Editing a nanobody against a DUF2384 domain protein from Microvirga

The starting design was a 124-residue nanobody, modelled with its CDR2 against a helical patch of a DUF2384 domain-containing protein from Microvirga and its CDR3 against an adjoining loop. All structures and binding effects here are computed estimates that still need testing by experiment.

Target sequence: MSAAPAASIQSHDAAIVAKAVSRAAERLGLPGKVLGATIGLSEPSISRLKKGSYVLAPDSKSFELAILFLRAYRSLDAIVGGDATVAGRWLNSFNTALNARPVDAIQRITGLYQIIEYLDSRRAPL

Starting nanobody: QVQLQQSGGGLVQAGGSLRLSCAASGRTSSINADGWFRQAPGKEREFVGGIVRKLAAATYADSVRGRFTISRDDAKATVYLQMNSLKPEDTAVYYCATILRPRKVGIEENYDIWGQGTQVTVSS

Computed backbone of the complex, before any changes:
Amino acid sequence: MSAAPAASIQSHDAAIVAKAVSRAAERLGLPGKVLGATIGLSEPSISRLKKGSYVLAPDSKSFELAILFLRAYRSLDAIVGGDATVAGRWLNSFNTALNARPVDAIQRITGLYQIIEYLDSRRAPL
Amino acid sequence: QVQLQQSGGGLVQAGGSLRLSCAASGRTSSINADGWFRQAPGKEREFVGGIVRKLAAATYADSVRGRFTISRDDAKATVYLQMNSLKPEDTAVYYCATILRPRKVGIEENYDIWGQGTQVTVSS
Repeated sequence: MSAAPAASIQSHDAAIVAKAVSRAAERLGLPGKVLGATIGLSEPSISRLKKGSYVLAPDSKSFELAILFLRAYRSLDAIVGGDATVAGRWLNSFNTALNARPVDAIQRITGLYQIIEYLDSRRAPL
Repeated sequence: QVQLQQSGGGLVQAGGSLRLSCAASGRTSSINADGWFRQAPGKEREFVGGIVRKLAAATYADSVRGRFTISRDDAKATVYLQMNSLKPEDTAVYYCATILRPRKVGIEENYDIWGQGTQVTVSS
């Protein structure tokens, strides 16, 4: 079996994921430090990611965290009807169901999972 | 179909507080978001604040942020606008409105159902 097409697809997917992460963070107003803590990258690496010069390796833990972050973002965006301002306000407000501000919770892997579950349960009626 | 009935307006001195109510009836489970707008004499109607029900997430116009708060009582199917530190510039007819599907709360044209309006007058 050939590995060349799979490697090419993974490299293209990595660029798409990096770009999507950068766009979601910008729309949500996430500081680079917060995004870095969320997907496991240093602030200099986040700066390079936003410029398109950081290679987010598909087999890395940061890539896995980036995918989870995007899943959370997509659910949030769907719930607010594309209103990034409302989404940002929600992220920065204390949430009693989570016992945390969502923006703080996403910086820990357990909190990121809690956010995904919270948002998935509230996205679109049955 | 959803109907909205407003109450709670009136005359208040500057620095005072009022709470506006907007009671919904009918198929209220279909409401995605609630909004408050106001129209001062001789001016266009403007957004005051809105709340997305599924997240209890609110946003406010800059002119009222920190002074006004939107809340809901699900048991009474009522949304409230708590207005504190009122200024003469807050004098207007206030309208509540609802959006029946996920759309931006700050855009007047996204609102499907409107309340009748209530007058708020803030004297100096």

Numbering runs sequentially along each chain and follows no antibody scheme. In the binder's CDR2, Leu55 lay against target Ile79 and Trp90, Ala57 met Trp90, and Val52 and Thr59 rested on Val86. In CDR3, Lys104 leaned on target Gly82 and Asp83, and Val105 made a backbone hydrogen bond to Asp83. Framework Arg65 sat near the like charge of target Arg89. This design served as the first lead.

Trial 1 made V52M, K54D and L55V in CDR2. Binder Val52 had touched target Val86, Leu55 had touched Ile79 and Trp90, and Lys54 had grazed Ile79 and Arg122 through Pro125. The model said these edits weakened the interface greatly. No reliable pose emerged, so the contacts could not show which edit was responsible.

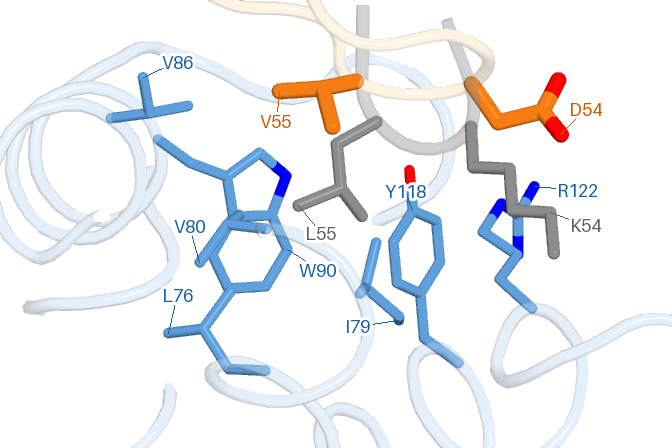
L55V and K54D laid onto the earlier pose near target Ile79, Trp90 and Arg122, with old side chains gray, new ones orange and target residues blue. The close-ups each come from a single predicted structure, whose polar contacts are dashed; a bond that most other predictions lack is treated as absent in the text.

Trial 2 made T59Y, where the binder's threonine had rested on target Val86. With it in place, predicted binding was weaker than for the current lead. The tyrosine reached target Thr85 as well as Val86, but binder Val52 lost its own contact with Val86. The bulky ring may have pushed its neighbor away.

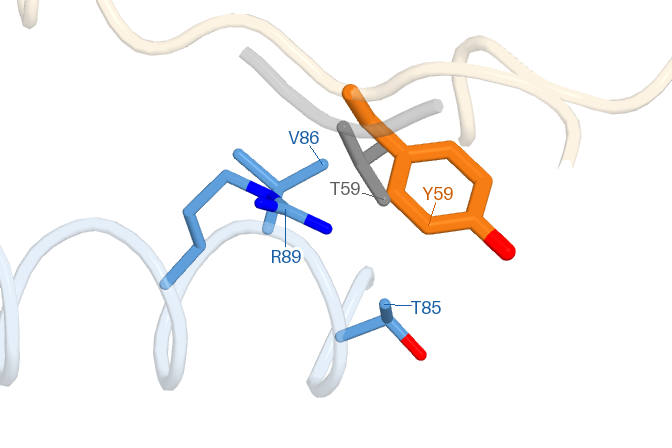
T59Y beside target Thr85, Val86 and Arg89.

Trial 3 made K104Y, replacing the CDR3 lysine that lay on target Gly82 and Asp83. Predicted affinity after the edit was sharply reduced. The binder could not be placed with confidence. Perhaps a large, neutral ring suited this acidic loop less well than a flexible, positive side chain.

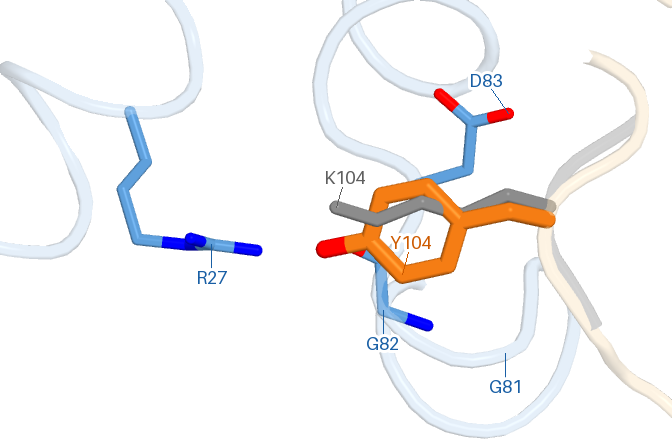
K104Y with target Arg27, Gly81, Gly82 and Asp83.

Trial 4 combined N32Q, V52I and K104R. Binder Asn32, in CDR1, had brushed target Ile79, while Val52 met Val86 and Lys104 met Gly82 and Asp83. This form was predicted to grip the target far less tightly. Each swap was chemically conservative, yet together they left no dependable pose to explain the loss.

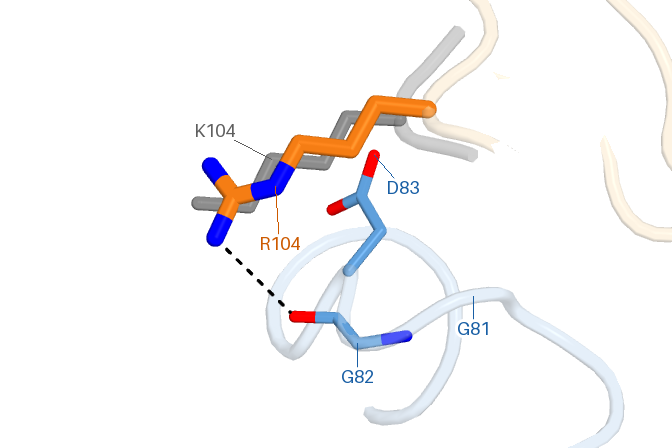
K104R with target Gly81, Gly82 and Asp83.

Trial 5 made A58T, R101G and K104R. Binder Ala58 had grazed target Arg89, Arg101 had no regular partner, and Lys104 lay on Gly82 and Asp83. Assessed computationally, the variant underperformed the current lead. Its Thr58 still only grazed the target, Gly101 stayed free, and Arg104 kept Asp83 alone. Binder Val52 also left target Val86 and Val105 lost its hydrogen bond, which suggests that both loops had loosened.

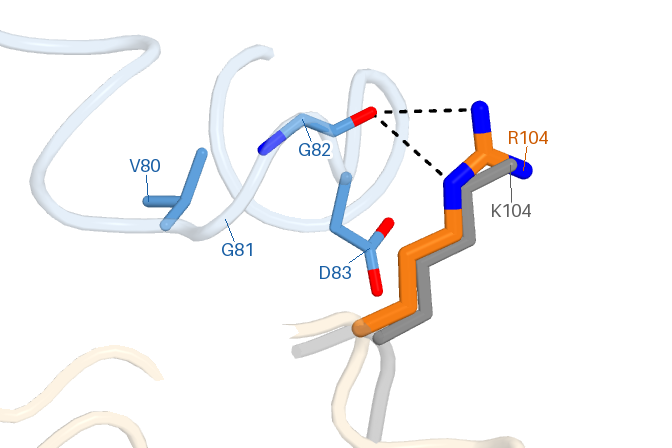
K104R beside target Val80 through Asp83.

Trial 6 made L55E, T59A and K104T, replacing side chains that had met target Ile79 and Trp90, Val86, and Gly82 and Asp83, respectively. According to the model, the interface became much weaker, and no trustworthy pose remained. Putting a charge against hydrophobic residues is a plausible cost, though the edits were not separated.

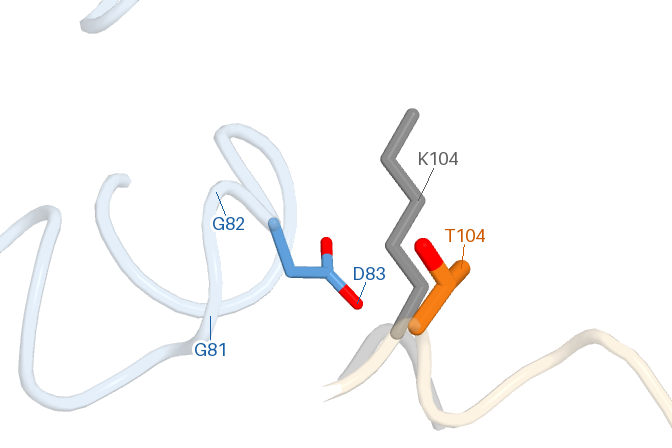
K104T laid onto the earlier pose by target Gly81, Gly82 and Asp83.

Trial 7 made I107T at a CDR3 position with no lasting target contact. With threonine there, computed binding was about the same as for the current lead. The new residue also stayed off the target, probably explaining the indifference, and the edit was not kept.

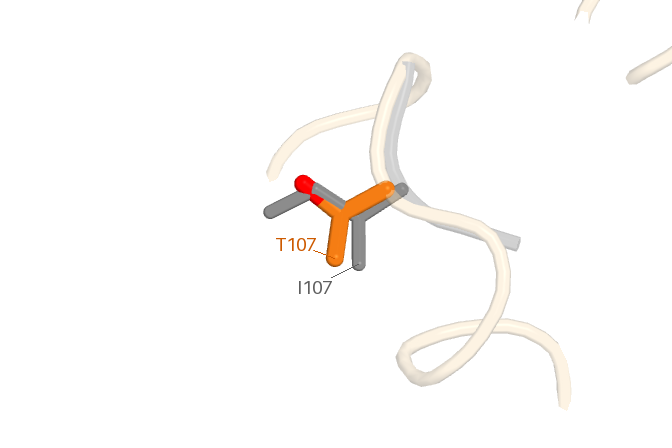
I107T, with no target residue close enough to draw.

Trial 8 made K54G, L55V and K104N. Binder Lys54 had skimmed target Ile79 and the C-terminal stretch, Leu55 had met Ile79 and Trp90, and Lys104 had met Gly82 and Asp83. Expected affinity was reduced, and the binder docked differently. Its Gly54 had no steady partner and Val55 sat on target Phe94. Binder Asn104 lay against target Trp90, Ser93 and Asn95, hydrogen bonding to the backbone of the first two and, backbone to backbone, with Leu126. These new contacts apparently did not repay the loss of the original fit.

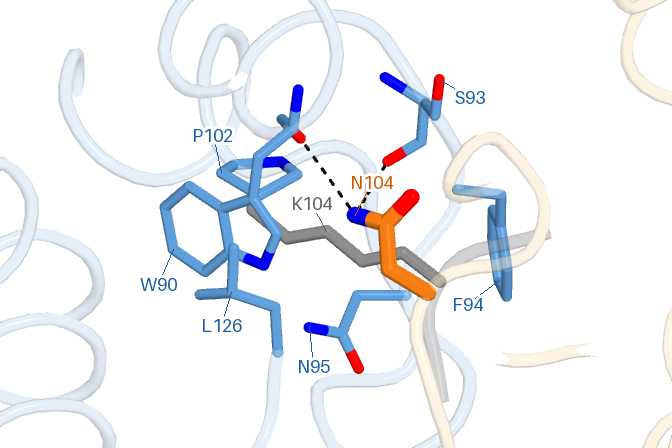
K104N near target Trp90, Ser93, Asn95 and Leu126, with the old binder laid onto the new pose.

Trial 9 made A57Y in CDR2, where the alanine had touched only target Trp90. The A57Y form was predicted to grip more tightly and became the current lead. The ring spanned target Val86, Arg89 and Trp90, and binder Leu55 now also reached Leu76. Binder Val52 and Thr59 stopped packing against Val86, and Val105 lost its hydrogen bond. Covering helical surface that a methyl group could not reach seems to have outweighed those losses.

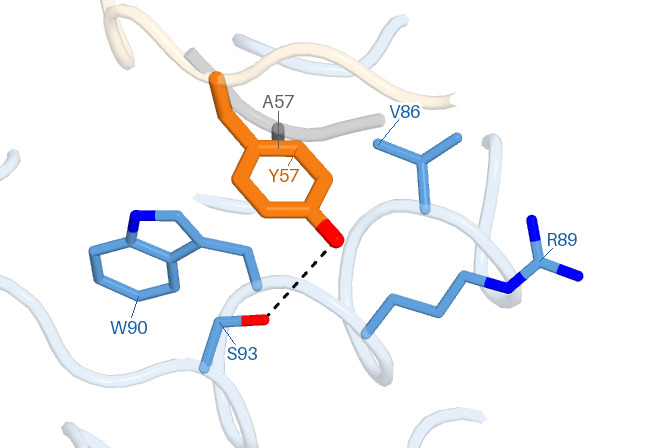
A57Y with target Val86, Arg89, Trp90 and Ser93.

Trial 10 added K54L, Y57W and T59P to that lead, in which binder Lys54 rested on target Ile79, Tyr57 covered Val86, Arg89 and Trp90, and Thr59 hydrogen bonded to Arg89. In the predictions, the variant fell far short of the current lead. No clear pose resulted. An oversized ring or proline's restricted backbone could have contributed.

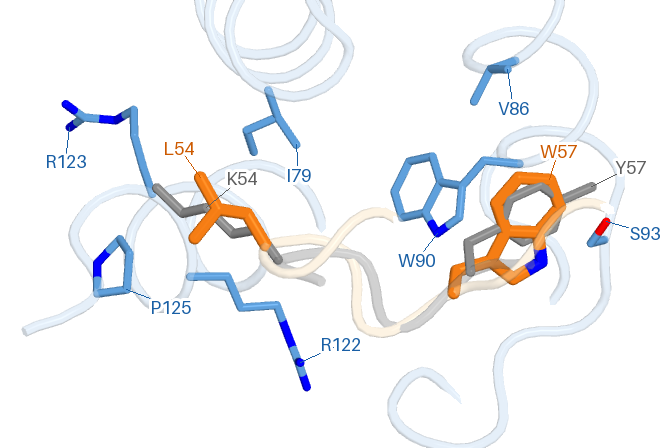
Y57W and K54L near target Ile79, Val86, Trp90 and Arg122.

Trial 11 made R53D, Y57L and T59Q. Binder Arg53 had no steady contact, Tyr57 lay across target Val86, Arg89 and Trp90, and Thr59 bonded to Arg89. The model indicated a greatly weakened interface and settled on no pose. Losing the flat aromatic face was one possible cause, confounded with the charge reversal and the longer side chain at 59.

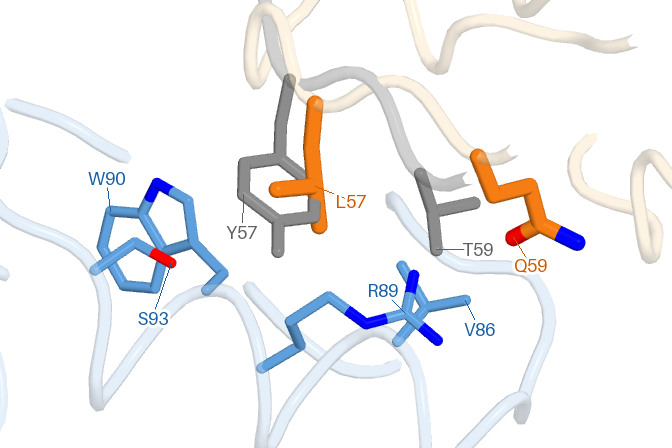
Y57L and T59Q with target Val86, Arg89, Trp90 and Ser93.

Trial 12 made L55Y, R103H and K104N. Binder Leu55 had nestled among target Leu76, Ile79 and Trp90, Arg103 had brushed Val80 and Gly81, and Lys104 had touched Asp83. With these edits in place, predicted binding was far weaker than for the current lead. The placement was uncertain, so a poor fit of tyrosine in leucine's hydrophobic niche is only a guess.

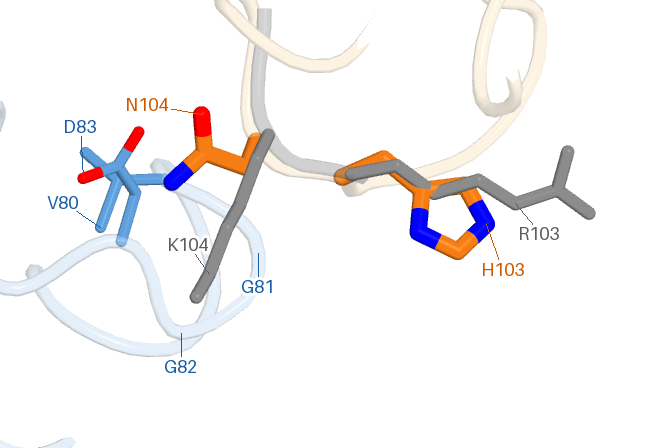
K104N and R103H laid onto the earlier pose by target Val80 through Asp83.

Trial 13 made K104H alone, where the binder's lysine had touched target Asp83. Computed affinity went down. The histidine lay against target Gly82 and Asp83 and hydrogen bonded to their backbone, while binder Thr59 regained Val86. These added contacts did not explain the decline.

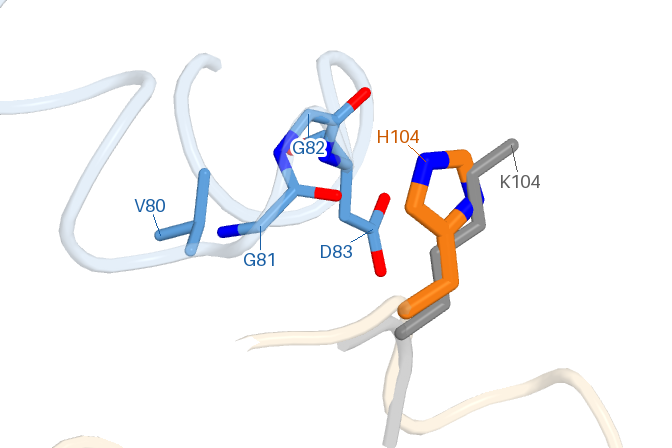
K104H beside target Val80, Gly81, Gly82 and Asp83.

Trial 14 combined Y57F, K104H and I107T. Binder Tyr57 had covered target Val86, Arg89 and Trp90, Lys104 had touched Asp83, and Ile107 had no steady partner. This form was predicted to hold the target more tightly, and all three edits passed into the current lead. Its Phe57 kept the tyrosine's contacts and added target Ser93, His104 bonded to the Gly82 backbone and rested on Asp83, and Thr107 stayed free. Dropping the hydroxyl may have let the ring seat better, since K104H alone had hurt and I107T alone had been neutral. However, Y57F was never isolated, and the gain may depend on the combination.

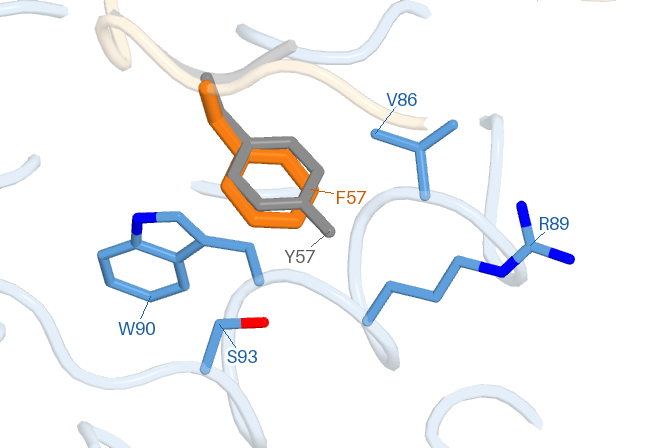
Y57F with target Val86, Arg89, Trp90 and Ser93.

Trial 15 made N32Q, I99L and H104R. Binder Asn32 and Ile99 had no consistent contacts, while His104 engaged target Gly82 and Asp83. On computed assessment, the variant performed like the current lead and did not replace it. Its Gln32 and Leu99 stayed off the target. Binder Arg104 kept the histidine's contacts and formed a salt bridge with target Asp83, but also approached target Arg27, so attraction and repulsion may have cancelled.

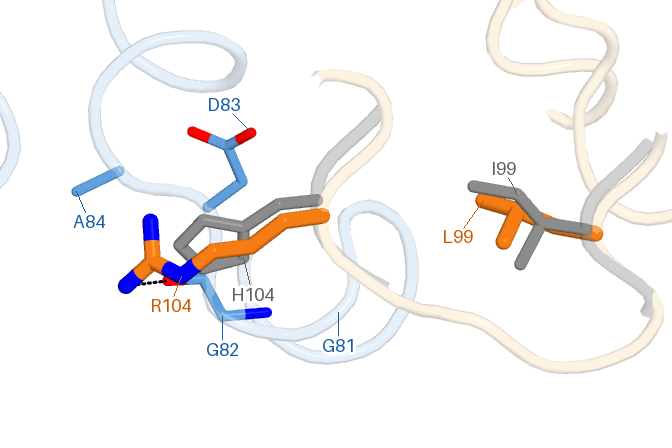
H104R and I99L with target Gly81 through Ala84.

Trial 16 made T59W, where the binder's threonine had hydrogen bonded to target Arg89. The model said this weakened the interface substantially. The tryptophan pressed against target Val86 and Arg89 without that bond, and binder Leu55 gained a backbone hydrogen bond to target Tyr118. Together with T59Y, this suggests that position 59 accommodates large rings poorly.

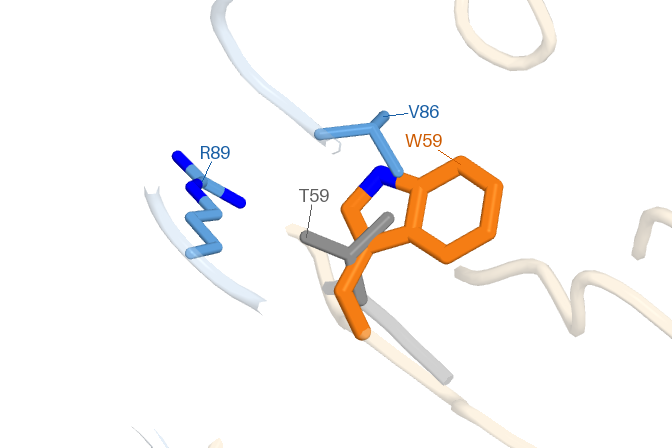
T59W beside target Val86 and Arg89.

Trial 17 made L55F, F57Y and H104R. Binder Leu55 had met target Leu76, Ile79 and Trp90, Phe57 had covered Val86, Arg89, Trp90 and Ser93, and His104 had engaged Gly82 and Asp83. With these changes, expected binding was much weaker than for the current lead, and no convincing pose appeared. Tyr57 and Arg104 had each been tolerated in other binders, making crowding by Phe55 the likeliest, though unproven, cause.

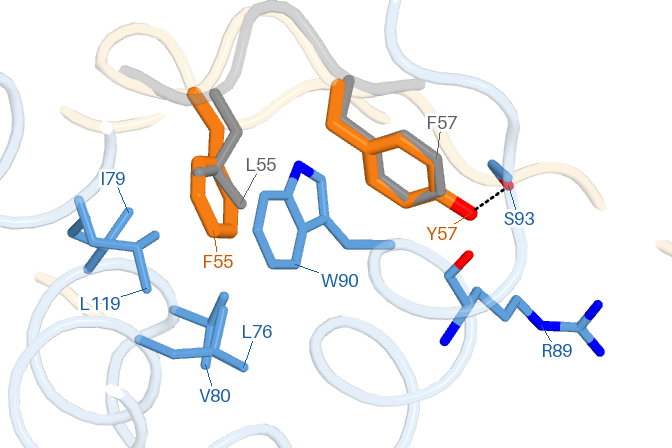
L55F and F57Y near target Leu76, Ile79, Arg89 and Trp90.

Trial 18 made R103D in CDR3, where the arginine had only brushed target Val80 and Gly81. Predicted affinity dropped steeply. The aspartate brushed the same residues, so the contacts offered no explanation. Longer-range repulsion from target Asp83 or a change in the shape of CDR3 is conceivable.

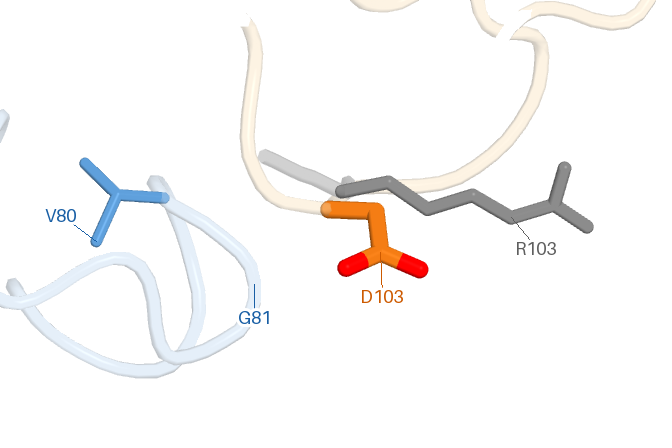
R103D beside target Val80 and Gly81.

The best design overall came from trial 14 and carried A57F, K104H and I107T relative to the start. It was predicted to bind far better than the starting nanobody, with a confidently modelled interface.

Final nanobody: QVQLQQSGGGLVQAGGSLRLSCAASGRTSSINADGWFRQAPGKEREFVGGIVRKLAFATYADSVRGRFTISRDDAKATVYLQMNSLKPEDTAVYYCATILRPRHVGTEENYDIWGQGTQVTVSS

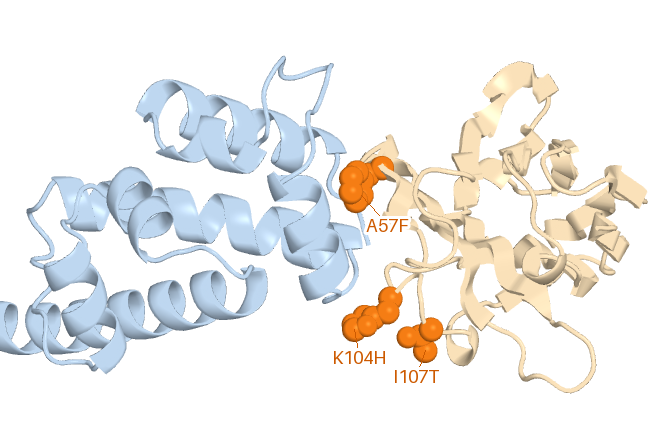
The final complex, with the target pale blue, the binder pale orange and side chains that differ from the start as orange spheres.

For this target, the predictions favor a hydrophobic CDR2 anchor around target Trp90. That means leucine at binder position 55, against Leu76, Ile79 and Trp90, and a single aromatic ring at 57, where phenylalanine covered Val86, Arg89, Trp90 and Ser93. Beside them, they favor a small threonine at 59 that can hydrogen bond to target Arg89. Binder Lys54 was retained and ended against target Arg122 and Ala124. In CDR3, they favor keeping Arg103 and offering the target's Gly82 and Asp83 a basic or hydrogen-donating side chain at 104, with the choice among lysine, histidine and arginine depending on the accompanying edits.

The predictions argue against large rings at binder position 59, tyrosine at 104 and aspartate at 103. Replacing binder Leu55 also looks risky: every variant that did so was predicted to bind less well, although each carried other edits too.